Side-chain choices in a minibinder against uroporphyrin-III methyltransferase

An arginine on a loop of the target, uroporphyrin-III methyltransferase from Alphaproteobacteria, meets two helices of an 86-residue minibinder. It offers both a positively charged tip and a hydrocarbon stem, and beside its loop a target helix presents proline, alanine, isoleucine and a second arginine. All the structures and outcomes described here are computed, and none has been measured.

Target sequence: MSASVCDIHLCRAHDIKAGVRPTGARLLVDRLWPRGISKTDLPLDAWLKDVAPSPALRIWYGHDPAKWAEFGTRYRAELRDNPGAVESALAWCRRGPASLIYAAKDRLHTHALVLRDHLAETLAKEYAQ

Starting binder sequence: GLRARIPEVIDKLIEKLEEKLERILDDPDFEDKADEAVDKAEYALENYIQEQIGGADGSKYEAEIESVMQRSNDLLNAYWEIRKNQ

Predicted starting complex, target first:
């Protein structure tokens, strides 16, 4: 049985350019527009740039998988301190399926994974109350 | 002070980035080399700020860091469009 109260997917922006059709609402969760992607390549329902990691955290991380565990800890702290941005994403997730769109090349170490888990945990907590 | 000097540092970094992007415009490895060049420009600003503040909390310079990130990204995407139209 699923513990999730919503259907949250991840989809890399460059796969969408290549023809992949993301499930549900199309939510870009990067602070910057994906490199090498035109606006027509990436139709969106929303660009939720304020939910993305801070510029300083992104640069500190530097795409270094050895830093992944600490990145997750720091990014979850940013999400806790930014409830308005998180609520913007939650509002979409409550309405139906959603895809968090990200540009990072490393699919196993993208902030979108941390965000998905945070959103799912938050919604599960709301449901259990 | 430091906040007043940062725009000049950003301008210099963006100028160097543009020179690099022009040099690699027709390179078959443009995507990877351009990504690396942008990452280096962003890292250079962060390192400059850290050198100036000696490891103190740099969070008050987040707007300046975001500025170089945005300008670098815009420049890279402009060169992507030039490359695609050739």

At the start, the binder's helix 2 turns acidic side chains toward target Arg35, Arg58 and Lys105, while helix 3 runs past target Pro55, Leu32 and Gly36. Each trial makes one mutation in the current lead, the best design up to that point.

1. Mutating binder leucine 76 to tryptophan is predicted to be highly advantageous, and the variant becomes the current lead. On helix 3, the leucine rests against target Arg35, whereas the tryptophan covers both Arg35 and Gly36. Binder Asn73 gains a hydrogen bond to that arginine, while binder Asp39 and Glu42 lose their salt bridges to it. A broad, flat ring suits an arginine and an exposed glycine backbone, and probably helps outweigh those losses.

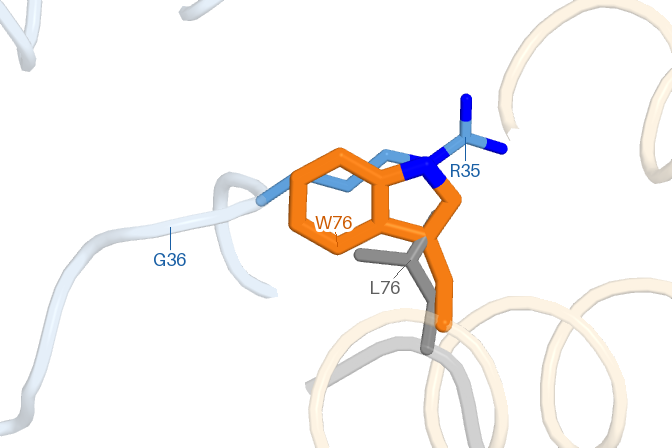
Leucine 76 to tryptophan beside target Arg35 and Gly36, with the old side chain gray, the new one orange and target residues blue. Only one of the repeated predictions is pictured each time, with dashes for its possible hydrogen bonds; the text follows the consensus of the predictions, so the two can differ.

2. Changing binder aspartate 32 to tryptophan is predicted to be damaging, so the aspartate stays. From helix 2 it forms a salt bridge with target Lys105, and the tryptophan finds no lasting contact in its place. The likely cost is a charge pair given up for nothing.

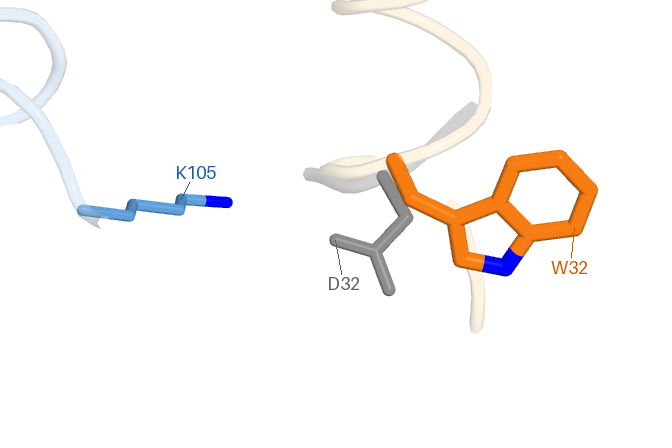
Aspartate 32 to tryptophan, with target Lys105.

3. Shortening binder glutamate 42 to aspartate is predicted to be tolerated, leaving the current lead unchanged. Either acid on helix 2 pairs with target Arg58 and lies against Ile59, so there appears to be some latitude in length.

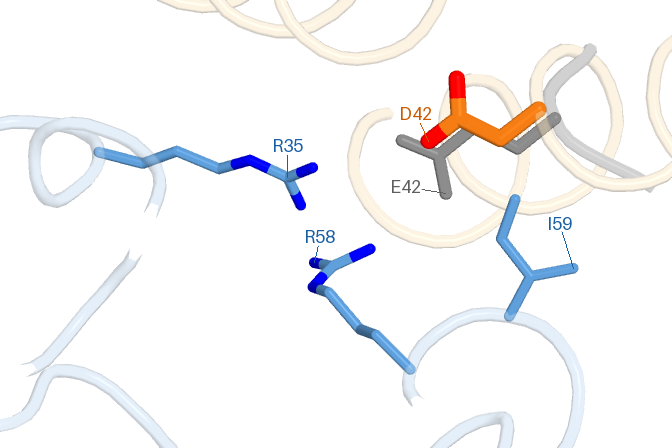
Glutamate 42 to aspartate, with target Arg35, Arg58 and Ile59.

4. The mutation of binder glutamate 46 to phenylalanine is predicted to be advantageous and is carried forward. This helix 2 position already touches target Ile59, and the ring extends the contact to Ala56. Both are nonpolar, so they plausibly suit an aromatic ring better than a carboxylate, which prefers to remain hydrated.

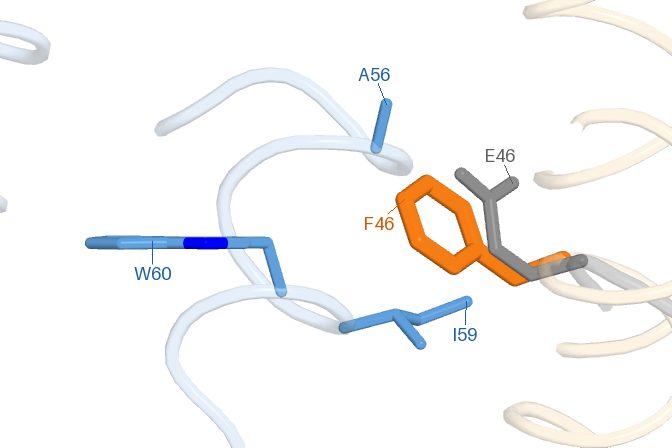
Glutamate 46 to phenylalanine, with target Ala56, Ile59 and Trp60.

5. A charge reversal, binder glutamate 42 to lysine, is predicted to be severely damaging and is discarded. Contact with target Ile59 survives, but the salt bridge to Arg58 disappears and the new positive charge sits near Arg35. Binder Met69 also loses touch with target Arg58. Since aspartate is tolerated here, the sign of the charge seems to matter more than its exact reach.

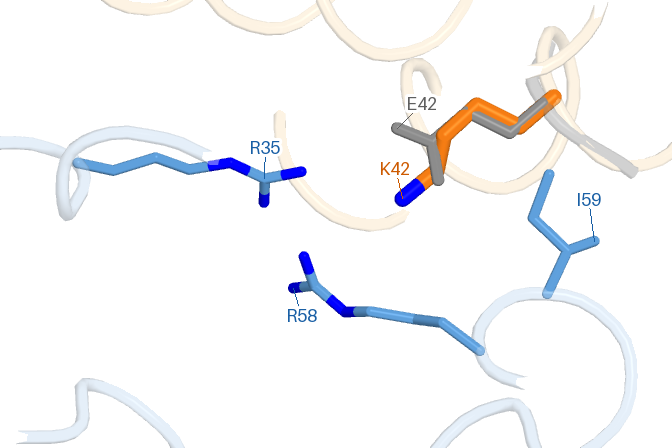
Glutamate 42 to lysine, with target Arg35, Arg58 and Ile59.

6. Enlarging binder tyrosine 43 to tryptophan is predicted to be neutral, and the current lead keeps its tyrosine. That helix 2 residue leans on target Ile59, while the tryptophan only grazes Ile59 and Trp60. The larger ring apparently adds no useful packing.

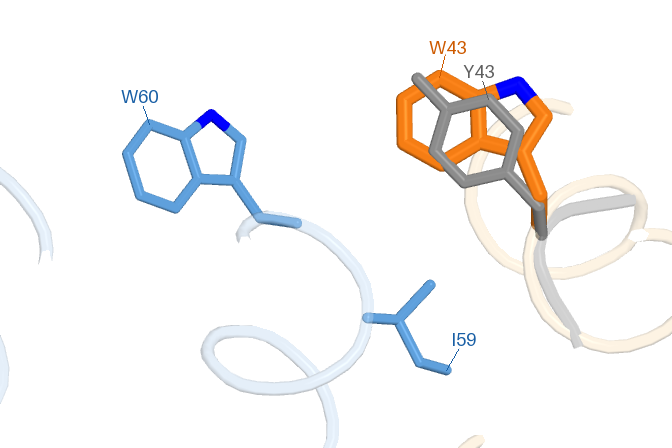
Tyrosine 43 to tryptophan, with target Ile59 and Trp60.

7. For binder asparagine 73 to valine, the predicted effect is very damaging, and the asparagine is retained. From helix 3, it touches target Leu32 and hydrogen bonds to Arg35 and the backbone of Trp33. Valine merely rests on target Arg35. Binder Asp39 regains its salt bridge to that arginine, but binder Gln70 parts from target Leu32. The missing hydrogen bonds, which a valine side chain cannot make, probably contribute to the penalty.

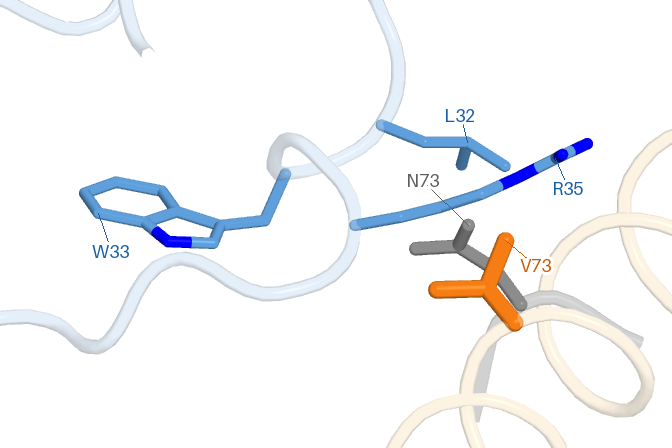
Asparagine 73 to valine, with target Leu32, Trp33 and Arg35.

8. Taking binder asparagine 73 to tryptophan is predicted to be strongly damaging, so the current lead stands. The ring spreads along the target loop from Leu32 to Arg35, keeping a hydrogen bond to the Trp33 backbone but not to Arg35. Binder Phe46, Glu66 and Gln70 lose contact with target Ala56, Arg31 and Leu32, respectively. Added bulk at one spot may thus disturb the seating of the whole binder.

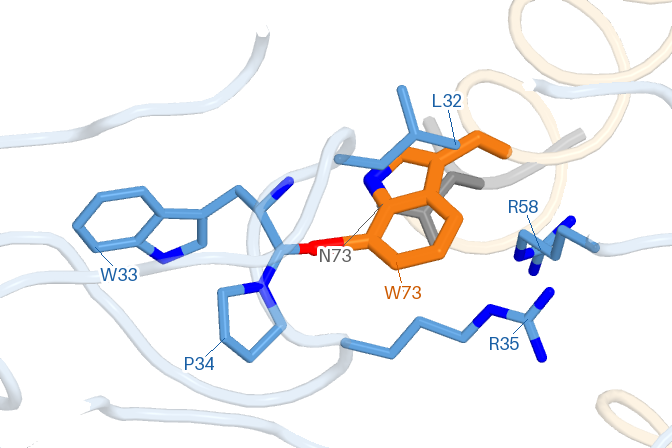
Asparagine 73 to tryptophan, with target Leu32, Trp33, Pro34, Arg35 and Arg58.

9. Converting binder methionine 69 to glutamate is predicted to be highly damaging and is rejected. The methionine reaches from helix 3 to target Leu32, Pro55, Arg58 and Ile59. Glutamate gains a salt bridge with Arg58 but gives up Ile59, while binder Glu62 and Gln70 lose their respective contacts with target Ala56 and Leu32. The new pairing probably cannot repay the cost of placing a charge in such nonpolar surroundings.

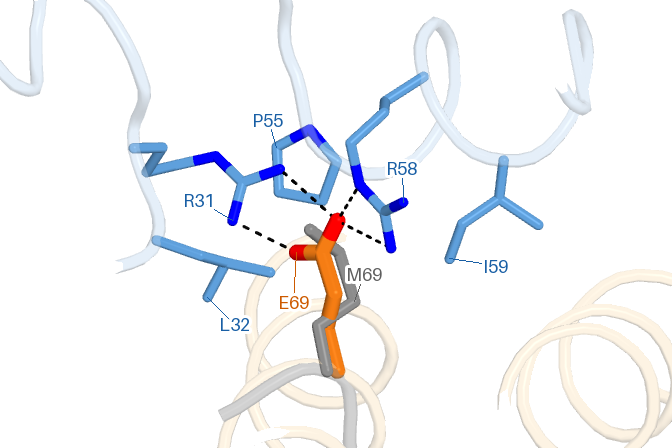
Methionine 69 to glutamate, with target Arg31, Leu32, Pro55, Arg58 and Ile59.

10. Mutating binder tyrosine 43 to lysine is predicted to be tolerated, without displacing the current lead. The tyrosine's contact with target Ile59 gives way to a light brush against Ile59 and Gly62 of the target, and binder Glu62 loses its hold on target Ala56. With both lysine and tryptophan accepted, position 43 seems to contribute little.

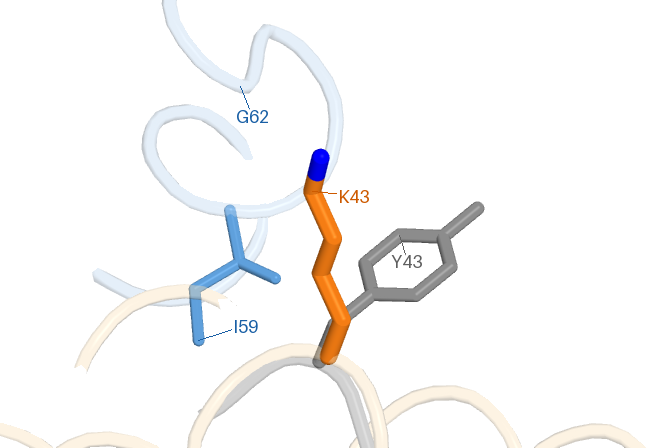
Tyrosine 43 to lysine, with target Ile59 and Gly62.

11. The change of binder tryptophan 76 to glutamine is predicted to be severely damaging, and the tryptophan remains. Glutamine still lies against target Arg35 and even hydrogen bonds to it, and binder Asp39 recovers its salt bridge there. However, binder Asn73 loses its bond to that arginine, and binder Gln70 leaves target Leu32. Taken with the original leucine, this suggests that the position benefits from a large ring, perhaps partly by supporting the neighboring asparagine's hydrogen bond.

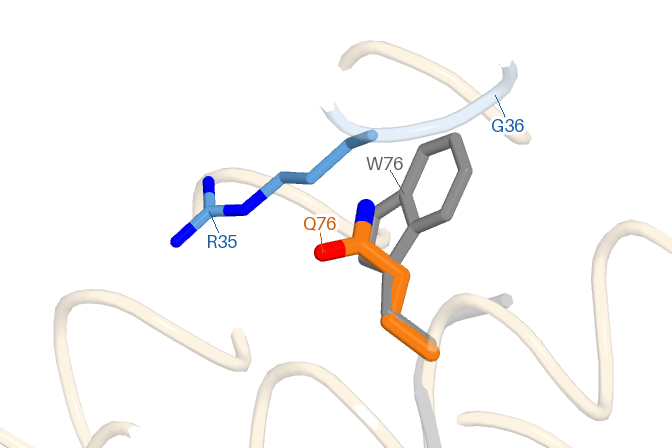
Tryptophan 76 to glutamine, with target Arg35 and Gly36.

12. With binder aspartate 35 to tyrosine, the prediction is a very damaging effect, and the mutation is dropped. The helix 2 aspartate forms salt bridges with both Arg35 and Lys105 of the target. Tyrosine touches the same pair without balancing either charge, and binder Gln70 slips off target Leu32. Packing alone appears to be a poor substitute for an acid here.

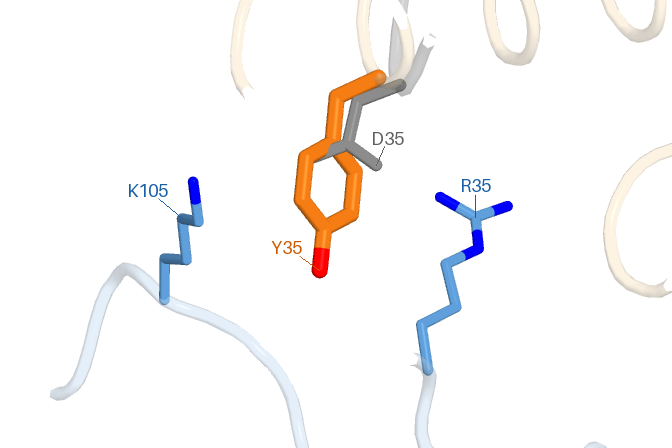
Aspartate 35 to tyrosine, with target Arg35 and Lys105.

13. Changing binder glutamine 70 to tyrosine is predicted to be damaging and is not kept. Both side chains meet target Leu32 from helix 3, though binder Glu62 stops resting on target Ala56. That small difference does not clearly explain the outcome.

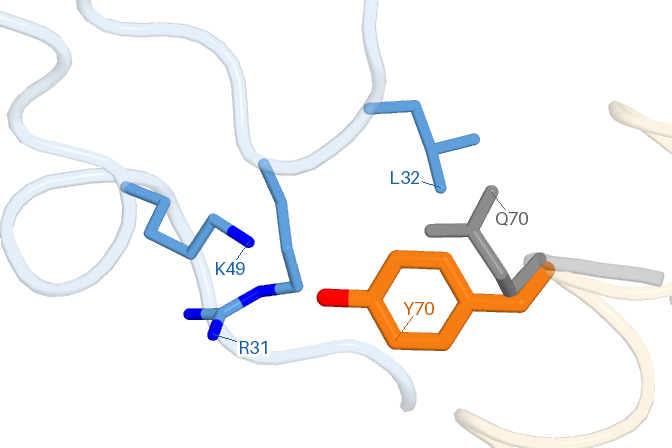
Glutamine 70 to tyrosine, with target Arg31, Leu32 and Lys49.

14. The mutation of binder asparagine 73 to arginine is predicted to be strongly damaging, leaving the current lead as it is. Contact with target Leu32 and the bond to the Trp33 backbone persist, but the hydrogen bond to Arg35 is gone, and a positive charge now lies near target Arg35 and Arg58. Repulsion probably adds to a shortcoming shared by all three replacements: none reproduces both of the asparagine's hydrogen bonds.

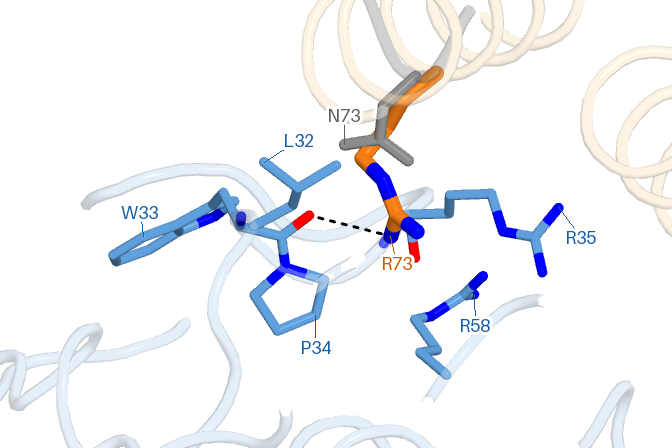
Asparagine 73 to arginine, with target Leu32, Trp33, Pro34, Arg35 and Arg58.

15. Converting binder glutamate 62 to asparagine is predicted to be advantageous, and this variant takes over as the current lead. The helix 3 residue keeps its hydrogen bond to the backbone of target Ala56, while its packing shifts from Ala56 to Pro55. A short, neutral amide may fit this end of the target helix at a lower cost in lost hydration.

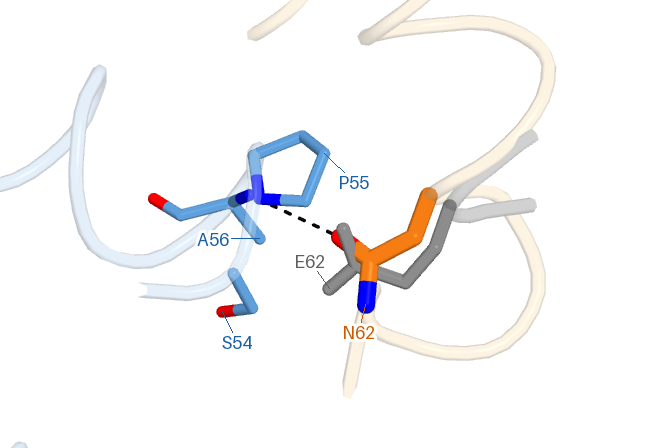
Glutamate 62 to asparagine, with target Ser54, Pro55 and Ala56.

16. Mutating binder glycine 58 to isoleucine is predicted to be advantageous, so the isoleucine joins the current lead. The glycine has no persistent contact with the target, and the isoleucine only skims target Ala56, which hardly accounts for the gain. One possibility is that replacing a flexible glycine steadies helix 3.

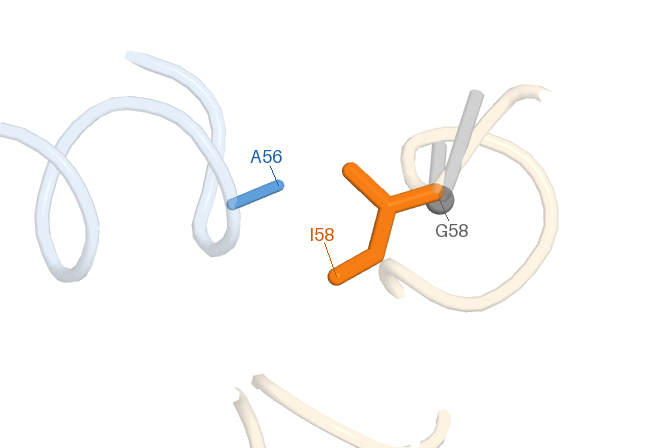
Glycine 58 to isoleucine, with target Ala56.

17. The step from binder phenylalanine 46 to tyrosine is predicted to be neutral, and the phenylalanine stays. Both rings cover target Ala56, Ile59 and Trp60, suggesting that the ring does the work and the hydroxyl adds little.

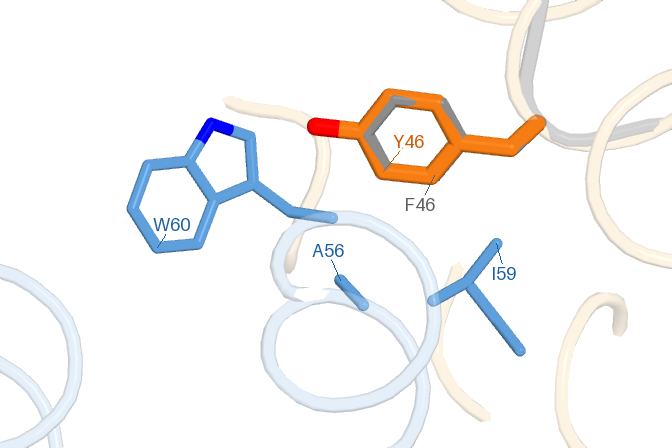
Phenylalanine 46 to tyrosine, with target Ala56, Ile59 and Trp60.

18. Changing binder glutamine 70 to leucine is predicted to be tolerated but is not adopted. Each sits against target Leu32. Set beside the result for tyrosine, this hints that size matters more than polarity at this position.

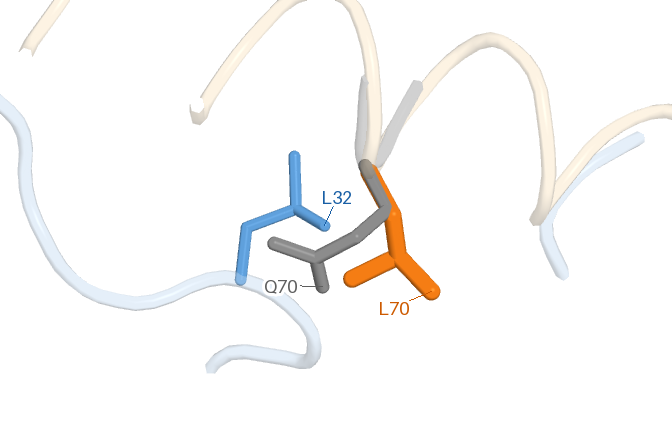
Glutamine 70 to leucine, with target Leu32.

19. For binder asparagine 77 to aspartate, the predicted effect is neutral, and the current lead is unchanged. Both residues hydrogen bond from helix 3 to the backbone of target Gly36. Their similar shapes presumably preserve the contact despite the added charge.

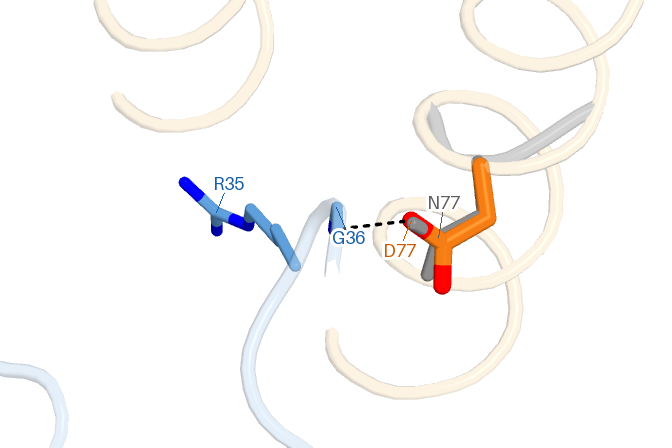
Asparagine 77 to aspartate, with target Arg35 and Gly36.

The best design overall carries four mutations: glutamate 46 to phenylalanine, glycine 58 to isoleucine, glutamate 62 to asparagine and leucine 76 to tryptophan. Together they are predicted to be highly advantageous relative to the start, and the interface is modelled with confidence.

Final binder sequence: GLRARIPEVIDKLIEKLEEKLERILDDPDFEDKADEAVDKAEYALFNYIQEQIGGADISKYNAEIESVMQRSNDLWNAYWEIRKNQ

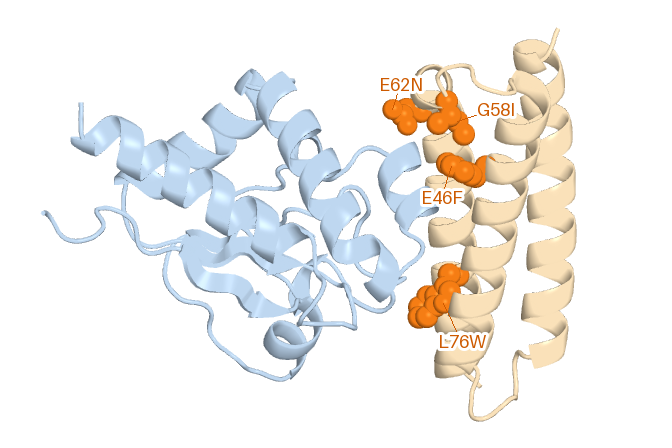
The whole final complex, with the target pale blue, the binder pale orange and the side chains that differ from the start as orange spheres.

Against this target, the predictions favor a binder whose helix 2 answers the basic residues with acids. Binder Asp32 pairs with target Lys105, binder Asp35 with target Arg35 and Lys105, and either glutamate or aspartate at binder position 42 with target Arg58. They also favor three nonpolar anchors on the binder: tryptophan at 76 over target Arg35 and Gly36, phenylalanine or tyrosine at 46 over target Ala56, Ile59 and Trp60, and methionine at 69 between the target's loop and helix.

Where the binder meets the target's backbone, the models favor small polar side chains: asparagine at 62 and 73, and asparagine or aspartate at 77. Isoleucine is preferred to glycine at binder position 58, position 70 accepts glutamine or leucine, and position 43 is permissive. The predictions argue against positive charge at binder positions 42 and 73, an acid at 69, and aromatic rings at 32, 35 or 70, and against giving up either the tryptophan at 76 or the paired hydrogen bonds of Asn73.